The target was the transcriptional repressor NrdR.

Target sequence: MLCPNCHQNASRVIDSRPTDEGRTIRRRRECENCGYRFTTFERVEQSPLLVIKNDGTREAFSREKILNGVAAACQKRPVTSEQLNKLVDNVENRIRAKGVSEIYSKEIGELVMDQLADIDDVAYIRFASIYRQFTDMSSFMKTMEDMMDRHSKAK

Starting minibinder: NGFAGGLSIEKLEQLIEFTRSVMNQVIDEYAKMEEFDEAAFAADYNPLKEAYDIWEKVLKEKQ

Computed backbone of the complex, before any changes:
Amino acid sequence: MLCPNCHQNASRVIDSRPTDEGRTIRRRRECENCGYRFTTFERVEQSPLLVIKNDGTREAFSREKILNGVAAACQKRPVTSEQLNKLVDNVENRIRAKGVSEIYSKEIGELVMDQLADIDDVAYIRFASIYRQFTDMSSFMKTMEDMMDRHSKAK
Amino acid sequence: NGFAGGLSIEKLEQLIEFTRSVMNQVIDEYAKMEEFDEAAFAADYNPLKEAYDIWEKVLKEKQ
């Protein structure tokens, strides 16, 4: 690793600590040539992932944005933060397993609803209504049929 | 409604029963609250009630 001060490739690690729930390792480094100390962050490389919004714009995939949207749908519902975090982890894992660089926000919403169907019926309907921006009853009624069909399979 | 018109009598009956069960769930949860939020209740309940009424109407028309 090049030293930021002298540009020699001669640093050593003097301290390492996990951060970000173990996803990142914070390392303190010292240059062996000039003694300059600096910090690096090490994480598992993930392929870039873009979300294609309904208006055609693109933004970076954000775990936090999904979590906030689901938490809003679960307001006043008996759903724990552990359940919410597990839901979002499962959604991200399914997206990454597709091996794609871009995904439509609609597909993310469907994956979230797959998980919510097993957690809370009212939260499922709230999320579907907000996420799909229903303005017609046909879309809502199809959502109800989909939810009913999932309950039949799960039970 | 065109979507509902394509459903079998059996499917419509199942949807009516399922939708009623969700409507009751919404009623029960709001009844437990210390302060009744009328706007929040309406947002959860009214689409369910409308869907329920449409399915009943279509079921009657098929019978």
């Amino acid at each position: 690793m090049l030293c930021p001060n002298c540009h020699q490739n001669a640093s050593r690690v003097i301290d390492s600590r996990p951060t970000d729930e173990g996803r990142t390792i914070r390392r303190r480094r010292e240059c062996e040539n000039c003694g300059y100390r600096f910090t690096t962050f090490e994480r598992v490389e993930q392929s870039p992932l873009l979300v294609i919004k309904n208006d055609g714009t693109r933004e970076a995939f954000s775990r936090e944005k999904i979590l906030n949207g689901v938490a809003a749908a679960c307001q006043k519902r008996p759903v724990t933060s552990e359940q919410l975090n597990k839901l979002v982890d499962n959604v991200e894992n399914r997206i990454r397993a597709k091996g794609v660089s871009e995904i439509y926000s609609k597909e993310i919403g469907e994956l979230v609803m797959d998980q919510l169907a097993d957690i809370d019926d009212v939260a499922y309907i709230r999320f579907a209504s907000i996420y799909r921006q229903f303005t017609d009853m046909s879309s809502f009624m199809k959502t109800m049929e989909d939810m009913m069909d999932r309950h039949s399979k799960a039970k | 409604n065109g979507f509902a018109g394509g459903l079998s009598i059996e499917k419509l009956e199942q949807l009516i029963e399922f939708t009623r069960s969700v409507m009751n769930q919404v009623i029960d949860e709001y009844a437990k609250m210390e302060e009744f939020d009328e706007a929040a209740f309406a947002a959860d309940y009214n689409p369910l009630k409308e869907a329920y009424d449409i399915w009943e109407k279509v079921l009657k028309e098929k019978q």

All structures and binding outcomes here were computed, not measured in the lab.

Computationally, the binder carrying aspartate in place of Leu48 and arginine in place of Glu50 bound far less favorably than the starting design, which remained the baseline. Both positions lay on the binder's third helix, where Leu48 had rested against the target's Phe140 and Met144, and Glu50 against its Met137. The variant could not be placed reliably on the target. Putting a charge among oily side chains was a plausible cause, though the arginine may also have contributed.

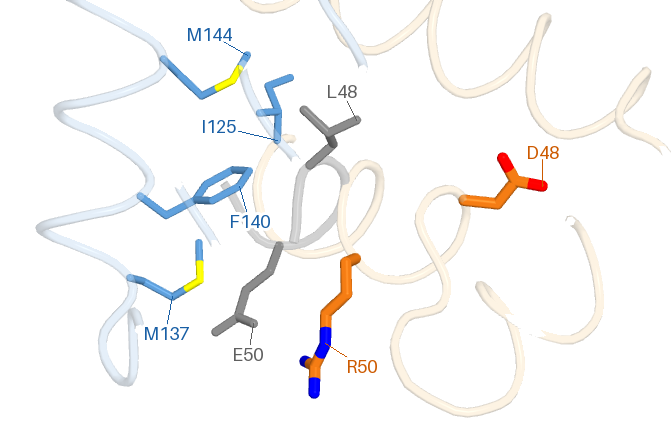
Aspartate in place of Leu48 and arginine in place of Glu50, laid onto the earlier pose, with old side chains gray, new ones orange, and target Ile125, Met137, Phe140 and Met144 blue. Dashes in these pictures mark polar contacts in a single prediction; some don't hold up in repeat predictions, and the text doesn't count them.

With glutamate in place of Gln14 and alanine in place of Pro47, predicted binding was about equal to the baseline's. Each new residue kept its predecessor's partner on the target, Met148 for position 14 and Phe140 for position 47. Elsewhere, the target's Lys76 lost a salt bridge with binder Asp37 and gained contact with binder Glu29. Neither mutation was kept.

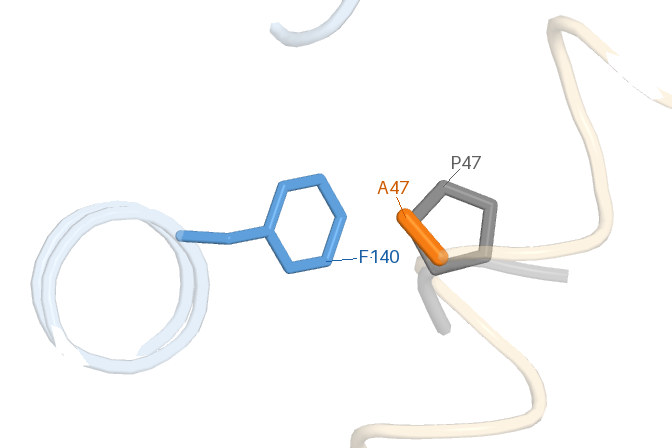
Alanine in place of Pro47, beside the target's Phe140.

Next came leucine in place of Val22 and phenylalanine in place of Ile54. Modelled binding was diminished, and both were dropped. Val22, on the binder's second helix, had only grazed the target's Ile125, Met144 and Met147, whereas leucine met its Asp121, perhaps a poor partner for a hydrocarbon. Position 54 stayed on target Met141, but binder Asn1 lost contact with that residue, as did binder Glu29 with target Arg77.

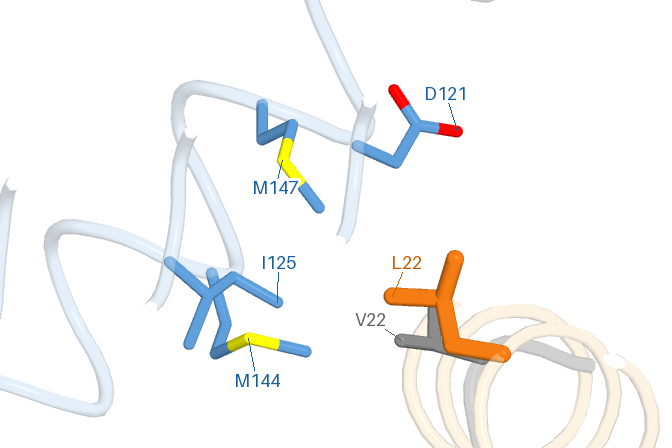
Leucine in place of Val22, with the target's Asp121, Ile125, Met144 and Met147.

For tryptophan in place of Phe3 and asparagine in place of Leu15, predicted binding deteriorated, so the baseline stood. Tryptophan, on the binder's first helix, covered the same target residues as before: Met141, Lys142 and Glu145. Asparagine, however, scarcely reached the target's Glu145 and Met148, where leucine had nestled. That lost hydrophobic packing seemed the likelier cause, although binder Asn1 also came away from target Met141.

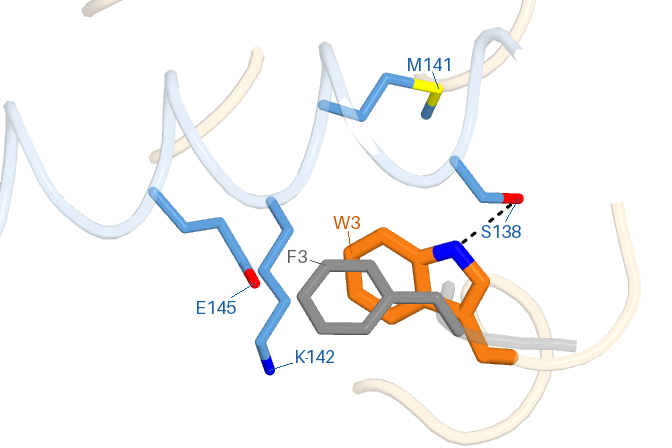
Tryptophan in place of Phe3, with the target's Ser138, Met141, Lys142 and Glu145.

The design with phenylalanine in place of Leu15 and methionine in place of Asp44 was predicted to be a far weaker binder than the baseline and was discarded. No dependable bound arrangement emerged. The ring may have fitted poorly against the target's Glu145 and Met148, and uncharged methionine could not replace aspartate's salt bridge to the target's Arg126.

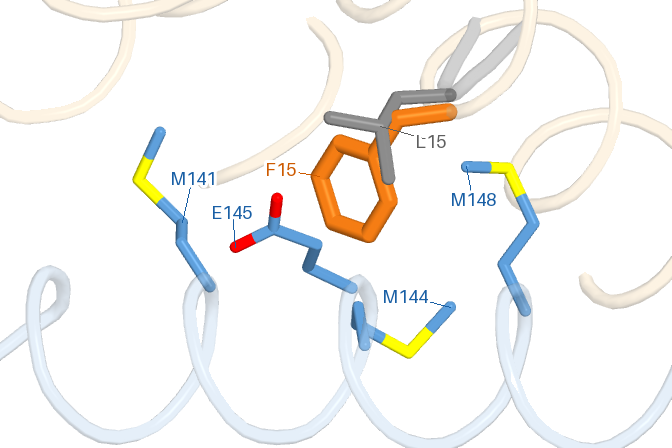
Phenylalanine in place of Leu15, laid onto the earlier pose, with the target's Met141, Met144, Glu145 and Met148.

Computationally, the binder carrying glutamine in place of Glu29 bound more favorably and became the new baseline. Glutamate, on the second helix, had leaned on the target's Arg77 without forming a salt bridge. Glutamine touched the target's Lys76 and Arg77 and hydrogen-bonded to its Arg77 and Arg126. An acid might seem the natural partner for this basic patch, but the lone mutation suggested that a well-placed neutral amide was worth more.

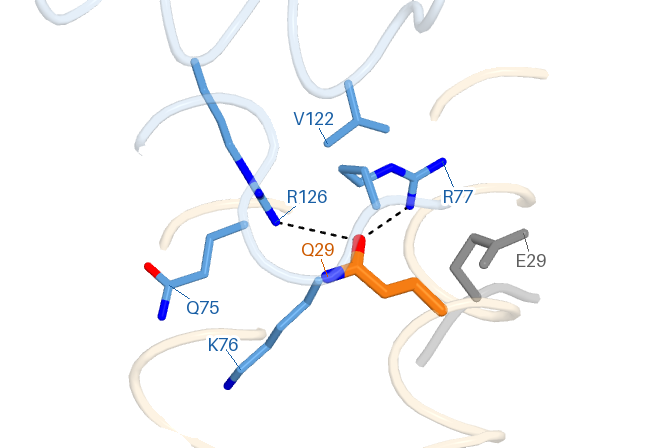
Glutamine in place of Glu29, with target residues including Lys76, Arg77 and Arg126.

With alanine in place of Lys11 and valine in place of Phe18, predicted binding was far worse than the baseline's, and neither was kept. Lys11 had formed salt bridges with the target's Glu145 and Asp149 while lying against its Met148. Phe18 had covered the target's Met144, Met147, Met148 and His151. The variant's position on the target was uncertain, but shortening both side chains probably removed too much of the second helix's grip.

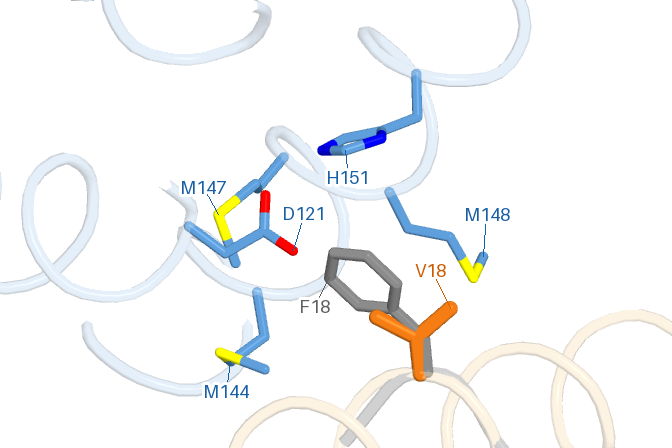
Valine in place of Phe18, laid onto the earlier pose, with the target's Met144, Met147, Met148 and His151.

The next design examined leucine in place of Phe18 and lysine in place of Glu34. Predicted binding was enhanced, and both mutations entered the baseline. Leucine kept the target's Met144, Met147 and Met148 while giving up its His151, so a smaller, branched side chain may have suited the methionines. Position 34, in a binder loop, had no lasting target contact before or after, though its charge reversal could still have mattered. Meanwhile, binder Gln25 moved its hydrogen bond from target Asp121 to Arg77, and binder Gln29 stopped packing against that arginine but kept its hydrogen bonds.

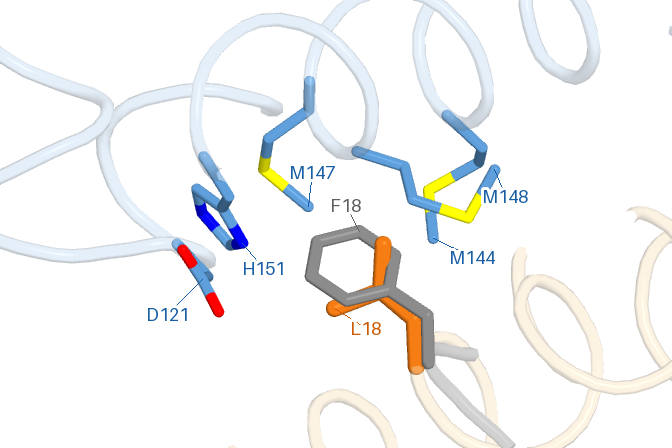
Leucine in place of Phe18, with the target's Asp121, Met144, Met147, Met148 and His151.

For leucine in place of Asn1 and isoleucine in place of Val22, modelled binding deteriorated, leaving the baseline as it was. The binder's first residue, which had brushed the target's Ser138 and Met141, now brushed only the serine. Isoleucine kept valine's contact with target Ile125 and added Asp121, Met144 and Met147. More contact did not mean a better design; as with leucine earlier, extra bulk at position 22 may have crowded the site.

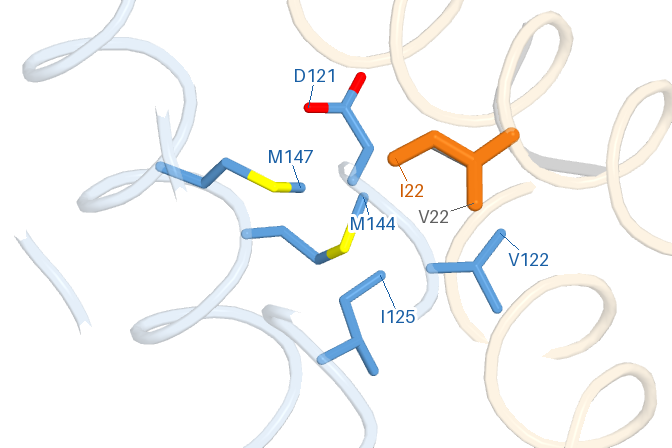
Isoleucine in place of Val22, with the target's Asp121, Val122, Ile125, Met144 and Met147.

Set against the baseline, the design with tyrosine in place of Leu18 and valine in place of Pro47 was a far weaker predicted binder and was dropped. Tyrosine retained the target's methionines, reached its His151 and hydrogen-bonded to its Asp121. Valine touched target Met137 as well as Phe140. The only loss was binder Lys11's contact with target Met148, so the contacts did little to explain so large a decline.

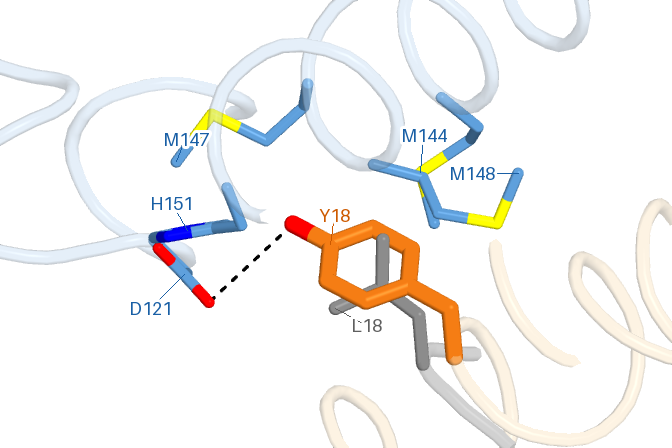
Tyrosine in place of Leu18, with the target's Asp121, Met144, Met147, Met148 and His151.

Computationally, the binder carrying methionine in place of both Lys11 and Thr19 bound far less favorably, and the baseline held. It had no trustworthy placement on the target. Methionine could mimic lysine's hydrocarbon stem but not its salt bridges to target Glu145 and Asp149, and it may have been too long where threonine had met target Met144. Both designs lacking Lys11 had now fared badly, hinting that its charge mattered, although each carried a second mutation.

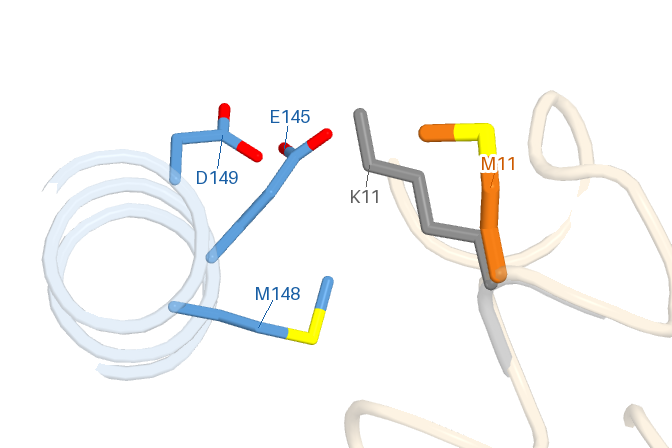
Methionine in place of Lys11, laid onto the earlier pose, with the target's Glu145, Met148 and Asp149.

With tyrosine in place of Phe3 and isoleucine in place of Leu18, expected binding was about level with the baseline's, and neither was adopted. Tyrosine stayed on the target's Met141 and Lys142 and hydrogen-bonded to its Glu145. Isoleucine held target Met147 and Met148 but lost Met144. Both conservative mutations may have been harmless, or their effects may have cancelled.

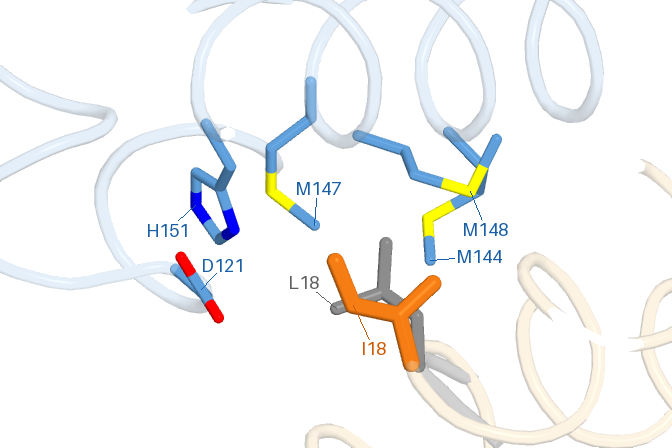
Isoleucine in place of Leu18, with target residues including Met144, Met147 and Met148.

For proline in place of Asp44 and methionine in place of Leu48, predicted binding deteriorated sharply, and both were discarded. Proline lost the salt bridge to target Arg126, while methionine kept target Phe140 but not Met144. The whole binder shifted, making some new contacts but pulling its Gln14 and Leu18 off target Met148 and its Leu15 off target Glu145. Proline, which lacks a backbone hydrogen-bond donor, may also have disturbed the third helix.

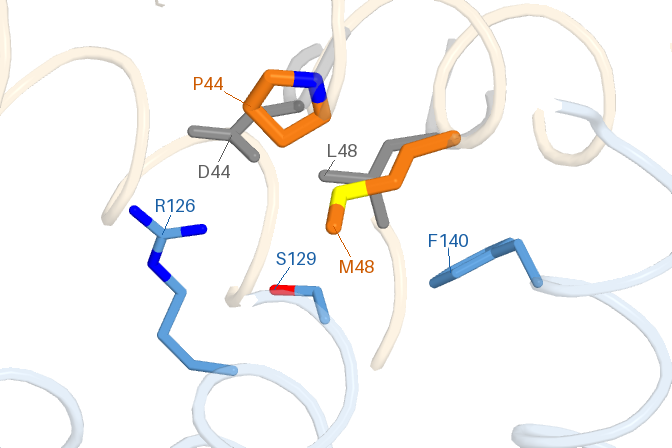
Methionine in place of Leu48 and proline in place of Asp44, with the old binder laid onto the new pose beside the target's Arg126, Ser129 and Phe140.

The design with asparagine in place of Ser21 was predicted to be a roughly equivalent binder and was not carried forward. Although it sat on the second helix, neither side chain made sustained contact with the target, which probably explained why this polar swap mattered so little.

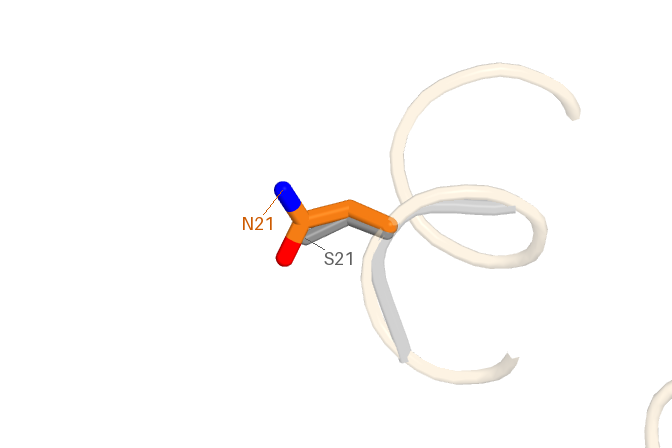
Asparagine in place of Ser21, with no target residue near enough to be drawn.

Computationally, the binder carrying isoleucine in place of Gln29 and serine in place of Glu50 bound far less favorably than the baseline and was set aside. Isoleucine lay against the target's Lys76 and Arg77 but could not make glutamine's hydrogen bonds to its Arg77 and Arg126, a possible reason for the decline. Serine still touched target Met137, while binder Leu18 slipped off target Met144.

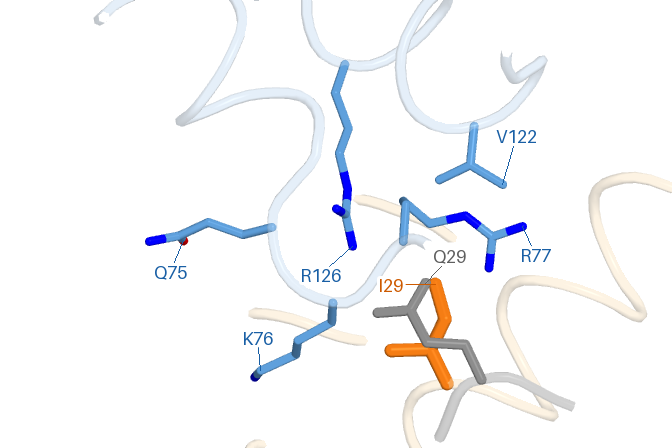
Isoleucine in place of Gln29, with target residues including Lys76, Arg77 and Arg126.

With asparagine alone in place of Gln29, predicted binding was far worse than the baseline's, so glutamine stayed. Asparagine offered the same amide on a side chain one carbon shorter, and it only skimmed the target's Arg77. The hydrogen bonds to target Arg77 and Arg126 vanished, along with the one from binder Gln25 to Arg77. Reach appeared to be crucial here.

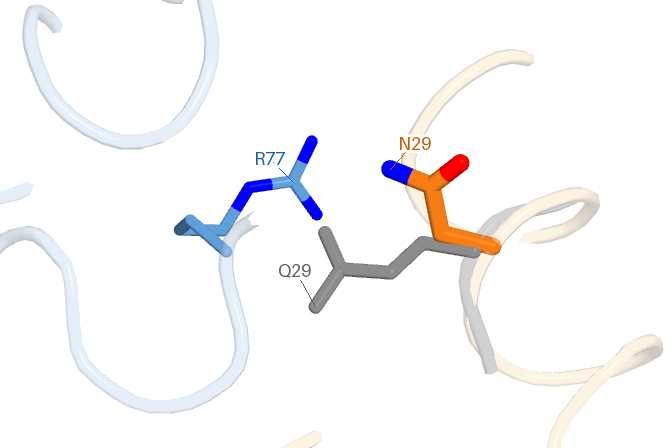
Asparagine in place of Gln29, with the old binder laid onto the new pose beside the target's Arg77.

Then came tyrosine in place of Gln29 and phenylalanine in place of Trp55. Modelled binding was enhanced, and both mutations were kept. Tyrosine gave up glutamine's hydrogen bonds and lay along the target's loop at Lys76, Arg77 and Pro78. Aromatic rings pair well with basic side chains and proline, so this broad contact may have compensated where the shorter isoleucine could not. Binder Asp37 gained a salt bridge to target Lys76, and binder Gln25 returned its hydrogen bond from target Arg77 to Asp121. Phenylalanine kept tryptophan's contact with target Met141, and its share of the gain could not be separated out.

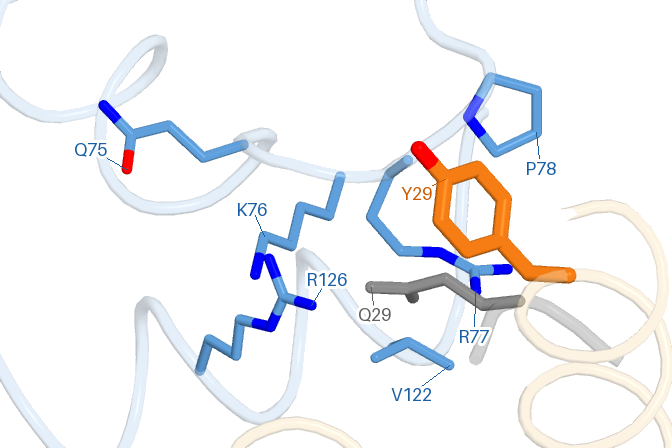
Tyrosine in place of Gln29, with target residues including Lys76, Arg77, Pro78 and Arg126.

That design was the best overall, with a confidently modelled interface and far better predicted binding than the start. It carried leucine in place of Phe18, tyrosine in place of Glu29, lysine in place of Glu34 and phenylalanine in place of Trp55.

Final minibinder: NGFAGGLSIEKLEQLIELTRSVMNQVIDYYAKMKEFDEAAFAADYNPLKEAYDIFEKVLKEKQ

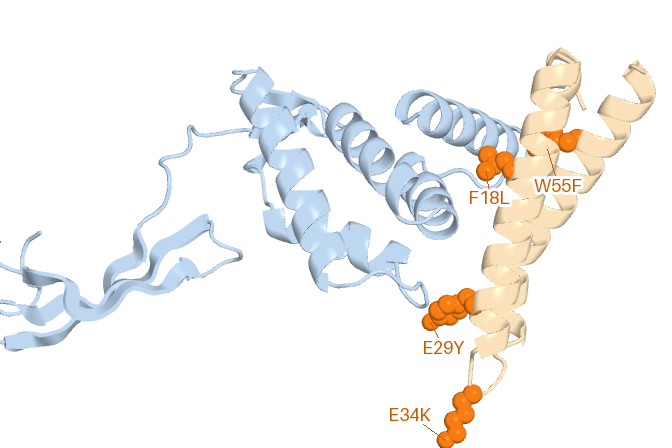
The final complex, with the target pale blue, the binder pale orange and the side chains that differ from the start as orange spheres.

The predictions favored a binder that covered NrdR's methionine-rich helical surface with well-fitted hydrophobic side chains. Binder Leu15 and Leu18 lay on target Met144 and Met148, binder Leu48 on target Phe140 and Met144, and binder Phe3, Ile54 and Phe55 on target Met141. Around them, the favored designs kept a positive charge at binder position 11 for target Glu145 and Asp149, and an acid at position 44 for target Arg126. The clearest evidence concerned binder position 29, where the predictions favored a side chain long enough to engage the target's basic loop, either glutamine with its hydrogen bonds or tyrosine with its ring.

They disfavored shortening that residue to asparagine. The other warnings came from paired mutations and were less certain: losing the charge at binder position 11 or 44, replacing the leucine at 15 or 48, enlarging Val22, using valine or tyrosine at 18, or using isoleucine at 29.